# A nanobody against a sigma-70 region 4 protein

Our target was the RNA polymerase sigma-70 region 4 domain-containing protein from Lysinibacillus.

Target sequence: MANEVDEDFSIQVRMIGDIYNLMNRIEYYESAANNESYEQKKREVATKQLGFLQQDLEGYKMFMRNSNSRMTKIVYYKYIEGFTLEEVAEQIGMHPNNVRAIHPKFSRYLKSEGLNYE

Starting nanobody, numbered sequentially along the chain: QVQLVESGGGPVEAGGSLRLSCAASGRTSSIYSMAWFRQAPGKEREFLSVLFRLSGRTSIADSVKGRFTMSRDPAKITVYLQMNGLKPEDTAVYYCAARRRFSSDGPDSEDYYDDWGQGTQVTVSS

Computed backbone of the complex, before any changes:
């Protein structure tokens, strides 16, 4: 039985957005934790929140790096880490030609949705 | 939207070192990557390095690899360019740039970046 299933690239875009949001929240609580004009109790609460968010961020990154989806791994290293496609191929153990065949599907999706310029 | 201010330039003797800083302010929560470029008189702007905010990973142009290093202070949204072994040909205006959104386009193009600093002059005497 042969199937072809269109990939839902909105999932990978959502993952990037979630990491972006985690980073923004981490920076907020890091600033609050170090703000000497805040009460000690407020700084301690911010420090605890920062710790939870850092664990969440690392867990999310590990989830993407270890995904069964080649597209999710390619997206992680290309867009979160900023690797070139050759570097992605080396990192995840794929032939560069295979990465070059897969990645344009995602980049075309980004262009068709107008996401390159958000 | 994002304001970038470079500092740390100035005159230096050949073989010397400088550390440039770029402080970001404004809507810094939207920054995806920050980069250093330079422009020598009569030449096109040259890419030097990029740092990706979400990972902290850096990439350095081959022309300065081994001499220049890019780094960051995550608490202040500030990036640095450490320049060692400076040569007269490194004389240029050094620019900081920021990209506010992720993109599949190459980060070594000046057209990739949305916001630019005013630049800081580095002058290397022999």
């Amino acid at each position: 039985m042969a199937n072809e299933v269109d990939e839902d690239f909105s999932i990978q875009v959502r993952m990037i957005g979630d990491i972006y949001n985690l980073m923004n929240r981490i920076e907020y609580y890091e600033s609050a934790a170090n703000n000497e004009s805040y009460e000690q109790k407020k700084r301690e609460v911010a420090t605890k929140q920062l710790g939870f968010l850092q664990q969440d961020l690392e867990g999310y990154k590990m989830f993407m790096r270890n995904s069964n989806s080649r597209m999710t791994k390619i997206v992680y290293y290309k867009y979160i880490e900023g690797f070139t496609l050759e570097e992605v191929a080396e990192q995840i153990g794929m032939h560069p030609n295979n990465v070059r065949a897969i990645h344009p599907k995602f980049s075309r999706y980004l262009k068709s949705e107008g996401l390159n310029y958000e | 939207q994002v304001q970038l201010v470079e500092s740390g330039g100035g005159p230096v003797e050949a073989g010397g070192s400088l550390r440039l800083s770029c402080a970001a302010s404004g809507r810094t929560s939207s920054i995806y990557s920050m980069a250093w470029f330079r422009q020598a008189p009569g030449k096109e702007r040259e890419f030097l390095s990029v740092l990706f905010r979400l990972s902290g990973r850096t990439s350095i142009a081959d022309s300065v690899k081994g001499r220049f290093t890019m780094s960051r202070d995550p608490a202040k949204i500030t990036v640095y360019l450490q320049m060692n072994g400076l040569k007269p040909e490194d004389t240029a205006v050094y620019y900081c740039a920021a990209r506010r959104r992720f993109s599949s386009d190459g980060p070594d193009s000046e057209d990739y970046y949305d916001d630019w600093g005013q630049g800081t002059q580095v002058t290397v005497s022999s």

Every structure and binding effect you will see was computed, so treat each as a model's plausible estimate rather than a measurement.

## 1. F102I

Note that F102I was expected to weaken the complex. In the starting design, our first baseline, F102 of the binder's CDR3 rested against the target's I16, Y79 and L110. Isoleucine kept the hydrophobic character, but the model could not place this mutant reliably. Perhaps the smaller side chain fitted the patch less well with the loop as it then stood.

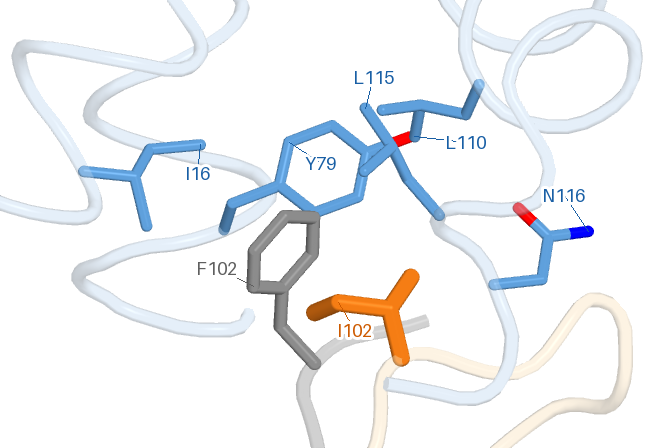
F102I overlaid on the baseline pose near target I16, Y79 and L110, with the old side chain gray, the new one orange and target residues blue. Only one of the repeated predictions is pictured each time, with dashes for its possible hydrogen bonds; the discussion ignores those that don't recur across predictions.

## 2. S55T

For this binder, S55T was predicted to hinder binding. S55, in CDR2, hydrogen-bonded to the backbone of target I80 and lay against E81. Threonine retained a hydroxyl, yet the mutant's pose was uncertain. So close to the target's main chain, an extra methyl may have been hard to accommodate.

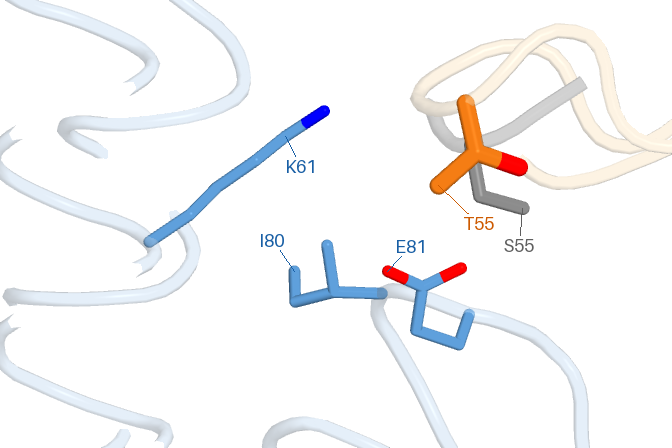
S55T beside target K61, I80 and E81.

## 3. R101H

Swapping in R101H left the nanobody a weaker binder in the prediction. R101, in CDR3, had touched target E118 and hydrogen-bonded to its backbone. Histidine is shorter and mostly neutral, so it may have suited that acidic chain end poorly, though we had no dependable pose to check.

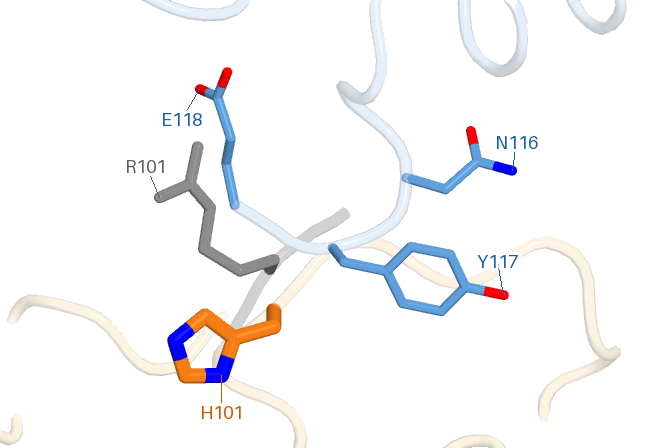
R101H overlaid on the baseline pose near target N116, Y117 and E118.

## 4. L54R

Here's the takeaway for L54R: predicted binding deteriorated. L54, in CDR2, nestled among target I19, Y20, M23 and I80, while its backbone hydrogen-bonded to K61. With arginine, no convincing arrangement emerged. Putting a positive charge into a hydrophobic pocket, next to a lysine, was probably costly.

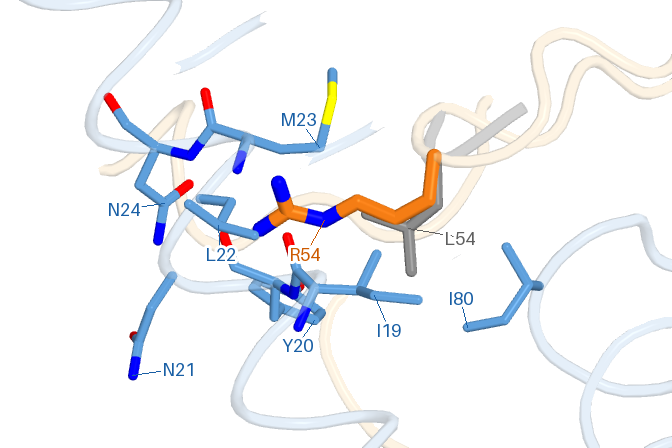
L54R overlaid on the baseline pose among target I19, Y20, M23 and I80.

## 5. F102V

Once the binder acquired F102V, the modelled complex was less stable. Valine offered much less surface than phenylalanine to target I16, Y79 and L110. It may have fallen short of them, although the mutant's position was too uncertain to say.

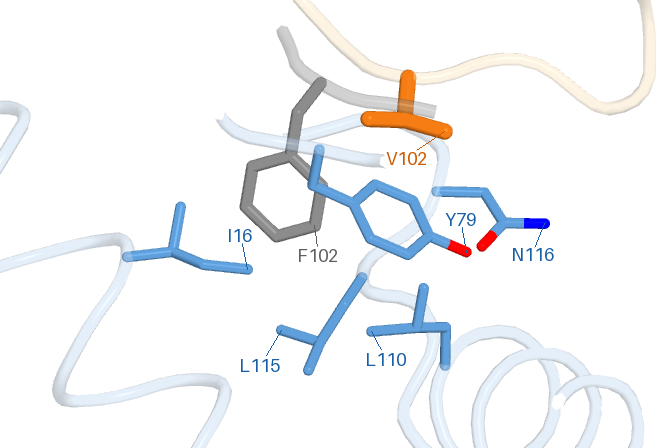
F102V overlaid on the baseline pose near target I16, Y79 and L110.

## 6. S55A and F102M

Together, S55A and F102M were expected to weaken the complex. Alanine removed the hydroxyl that could bond to the backbone of target I80, and methionine put a flexible chain where a ring had met I16, Y79 and L110. The mutant had no trustworthy pose, and we could not divide the blame between the changes.

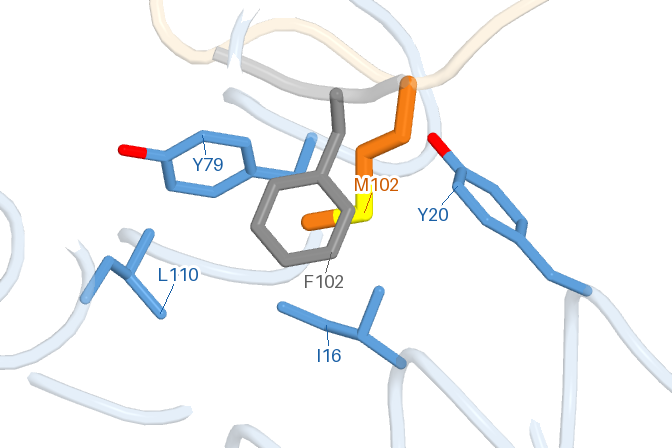
F102M beside target I16, Y20, Y79 and L110.

## 7. R99A and R101K

For this binder, pairing R99A with R101K hindered predicted binding. These CDR3 arginines had hydrogen-bonded to the target's backbone, R99 at N116 and R101 at E118. Alanine gave up the polar side chain entirely, while lysine kept the charge with a smaller tip. The model did not settle on a pose, and either change could have been responsible.

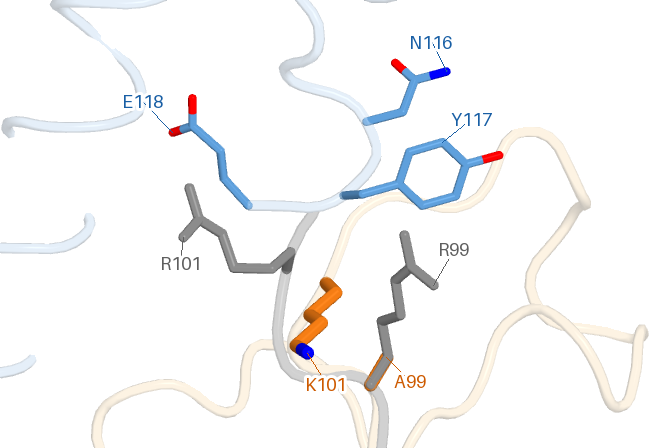
R99A and R101K overlaid on the baseline pose near target N116, Y117 and E118.

## 8. E110P and Y112R

Swapping in E110P and Y112R made the nanobody a far stronger predicted binder, and this mutant became the baseline. Neither CDR3 residue had held a steady contact. Afterwards, P110 still had none, and R112 only grazed target E118.

The new contacts lay elsewhere in the loop. The binder's S104 hydrogen-bonded to target E118 and, through its backbone, to K78, although binder D105 also came near the like charge of E118. Proline may have restrained the loop, and the more positive charge may have suited the target's acidic end. Neither change was tested alone, so the credit went to the pair.

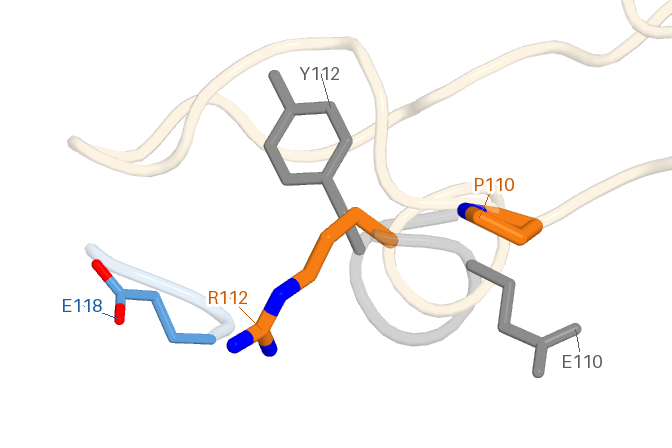
E110P and Y112R, shown with target E118.

## 9. R101K

The takeaway for R101K was that predicted binding improved, so we carried it into the baseline. By now the binder's R101 lay against target Y117, and lysine did the same, with a similar charge and flexible stem. The hydrogen bond from binder S104 to target E118 disappeared, so the contacts did not explain the gain. Unlike mutant 7, this one kept R99 and carried P110 and R112.

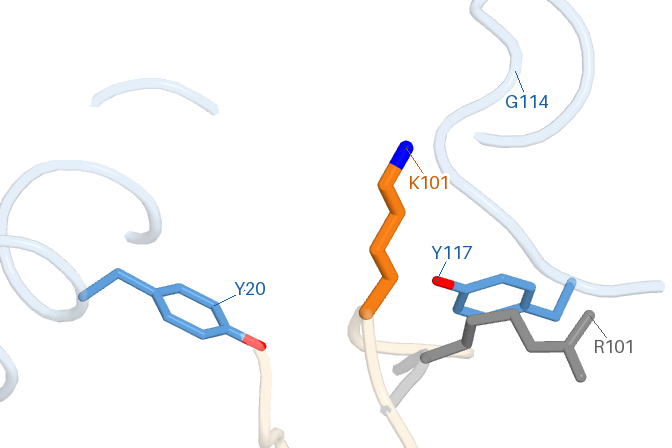
R101K with target Y20, G114 and Y117.

## 10. L54V and S103F

With L54V and S103F in the binder, the computed complex was much less stable. V54 still met target I19, Y20 and I80, and also touched M23, but its backbone bond to K61 was gone. In CDR3, F103 merely brushed target Y79 and N116, much as serine had.

The CDR2 neighbours suffered too: R53 lost contact with target M23, S55 stopped packing against I80, and R57 lost its bond to the E81 backbone. Shorter, branched valine may have reseated the loop, though I could not rule out a role for S103F.

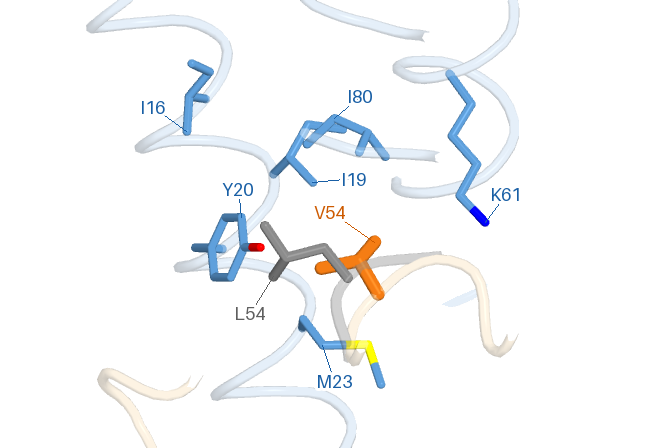
L54V among target I19, Y20, M23, K61 and I80.

## 11. R57Y

Note that R57Y was expected to weaken the complex sharply. R57, in CDR2, hydrogen-bonded to the backbones of target E81 and G82, leaned on E81 and F83, and formed a salt bridge with E87. Tyrosine could supply neither the charge nor that spread of hydrogen-bond donors, which plausibly explained why the mutant found no reliable pose.

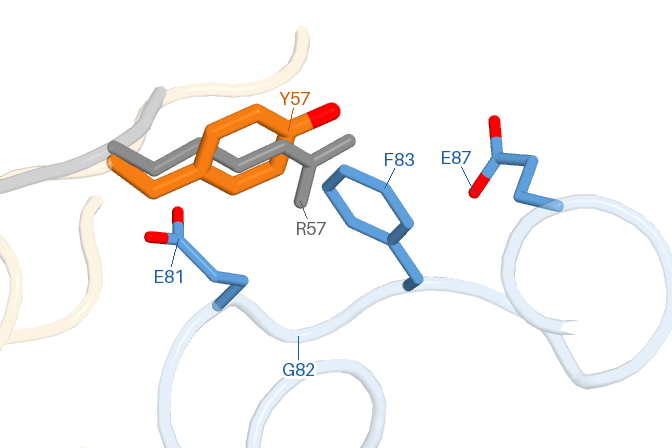
R57Y overlaid on the baseline pose near target E81, G82, F83 and E87.

## 12. Y32F and R53W

For this binder, Y32F with R53W badly hindered predicted binding. Y32, in CDR1, rested on target Y79 and hydrogen-bonded to its backbone. R53, in CDR2, touched target M23, bonded to N24 and paired with the charge of E27. The changes removed a hydroxyl and a positive charge, and the pose became uncertain. Either loss could have mattered.

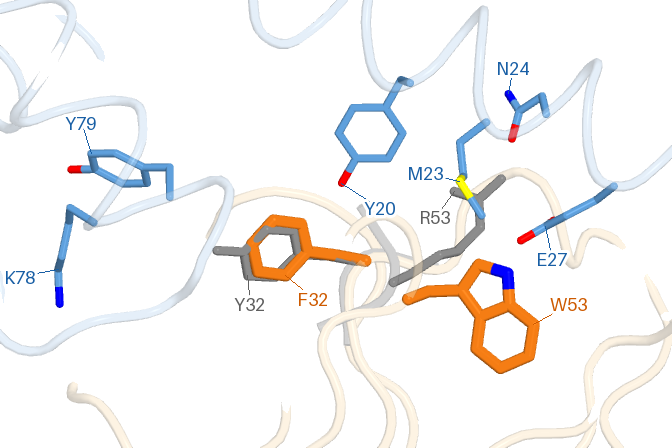
Y32F and R53W overlaid on the baseline pose near target M23, N24, E27 and Y79.

## 13. F102I

Swapping in F102I this time gave a stronger predicted binder, which became the baseline. Isoleucine kept the contacts with target I16 and Y79 and exchanged L110 for L115.

You will remember that the same change lost in mutant 1. The only differences were K101, P110 and R112 in the binder, which may have presented CDR3 so that a compact aliphatic side chain fitted the patch. A change's predicted value depended on the loop around it.

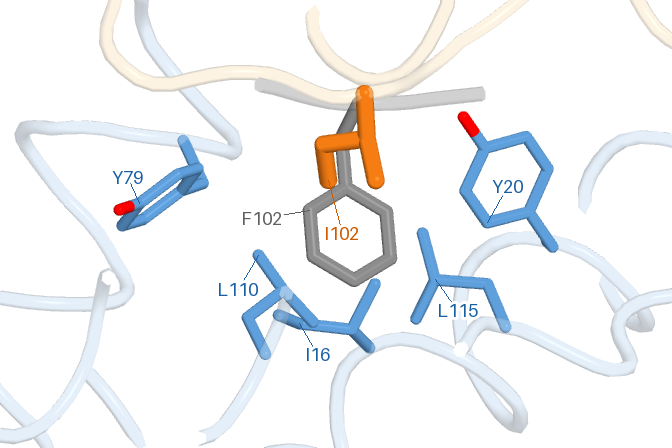
F102I beside target I16, Y79, L110 and L115.

## 14. L54Q

Here's the takeaway for L54Q: computed binding deteriorated greatly. Leucine had occupied the pocket of target I19, Y20, M23 and I80, whereas the glutamine mutant could not be placed with confidence. Glutamine is uncharged, so alongside L54R this suggested that even a neutral polar group was unwelcome there.

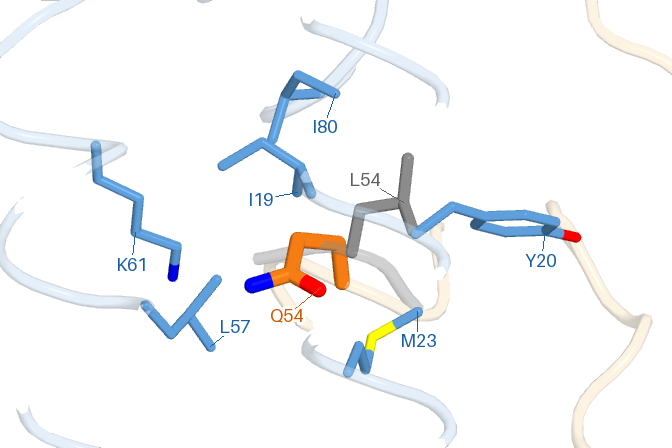
L54Q among target I19, Y20, M23, K61 and I80.

## 15. R57Y

When the binder acquired R57Y on this baseline, the predicted complex was far less stable. Arginine had still been engaging target E81, G82, F83 and E87, and tyrosine again left the pose unresolved. The change at binder position 102 had apparently done nothing to relieve the need for that polar network.

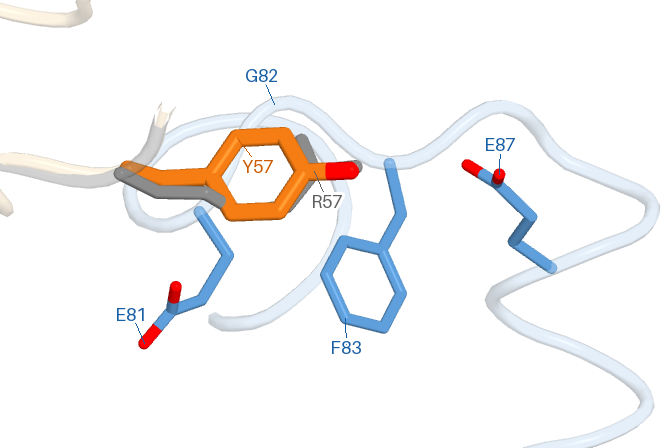
R57Y overlaid on the baseline pose beside target E81, G82, F83 and E87.

## 16. F52Y and S55N

F52Y together with S55N was expected to weaken the complex considerably. In CDR2, F52 sat against target E81 and G82, while S55 touched I80 and E81 and bonded to the I80 backbone. Both replacements were larger and may have crowded this close approach. Without a credible pose or separate mutants, that remained a guess.

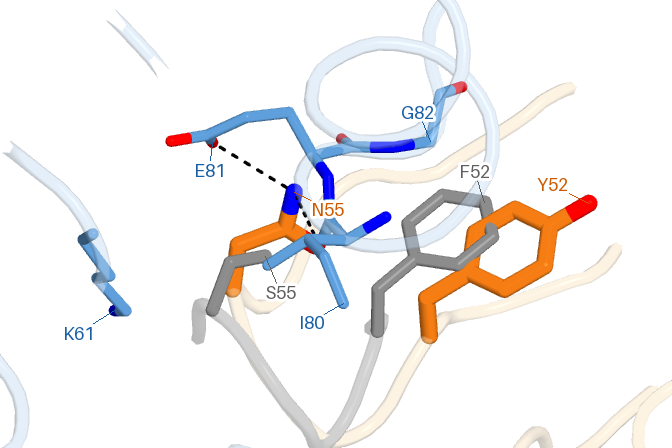
F52Y and S55N near target K61, I80, E81 and G82.

## 17. L54I and S55T

For this binder, L54I plus S55T strongly hindered modelled binding. I54 touched the same target pocket as leucine, and T55 still met I80 and E81, but the hydrogen bonds to K61 and the I80 backbone both vanished. The binder's F52 and R57 also lost their hold on target E81, and a new contact between binder I102 and target Y20 did not compensate.

Both new side chains branch right next to the backbone, which may have displaced CDR2. That echoed mutants 2 and 10, without isolating either change here.

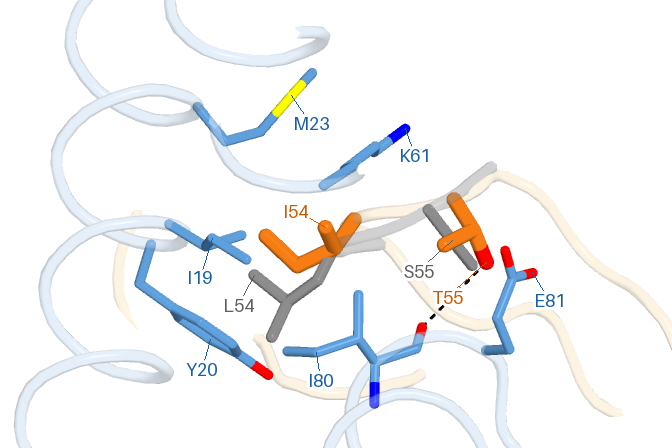
L54I and S55T among target I19, Y20, M23, K61, I80 and E81.

## What this target wanted

The best design was mutant 13, carrying R101K, F102I, E110P and Y112R. It had a confidently modelled interface and was predicted to bind far better than the start.

Final sequence: QVQLVESGGGPVEAGGSLRLSCAASGRTSSIYSMAWFRQAPGKEREFLSVLFRLSGRTSIADSVKGRFTMSRDPAKITVYLQMNGLKPEDTAVYYCAARRKISSDGPDSPDRYDDWGQGTQVTVSS

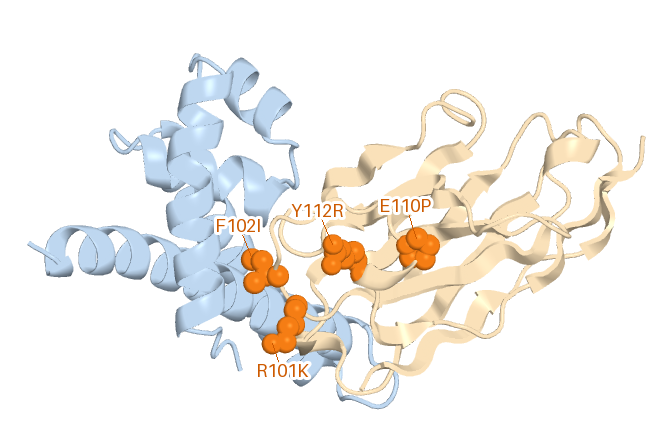
The final complex, with the target pale blue, the binder pale orange and side chains that differ from the start as orange spheres.

So what did the predictions favor? Above all, they favored leaving CDR2 intact. That meant leucine at binder position 54 for the pocket of target I19, Y20, M23 and I80, a small serine at 55 for the I80 backbone, and arginine at 57 for the E81 and G82 backbones and the charge of E87.

Around that core, the binder's Y32 met target Y79, F52 lay on E81 and G82, and R53 engaged N24 and E27, though these were only changed in pairs. Untested contacts came from binder S104, with target K78, Y79 and S107, and from the framework, where R72 formed salt bridges with target E27 and E30 and I77 touched E27.

The predicted gains all came from CDR3: P110 with R112, then lysine at 101, and only then isoleucine at 102 against target I16, Y79 and L115. The predictions argued against polar or charged side chains at binder position 54, bulkier ones at 55 and tyrosine at 57, and more tentatively against branching next to the backbone at 54 or 55.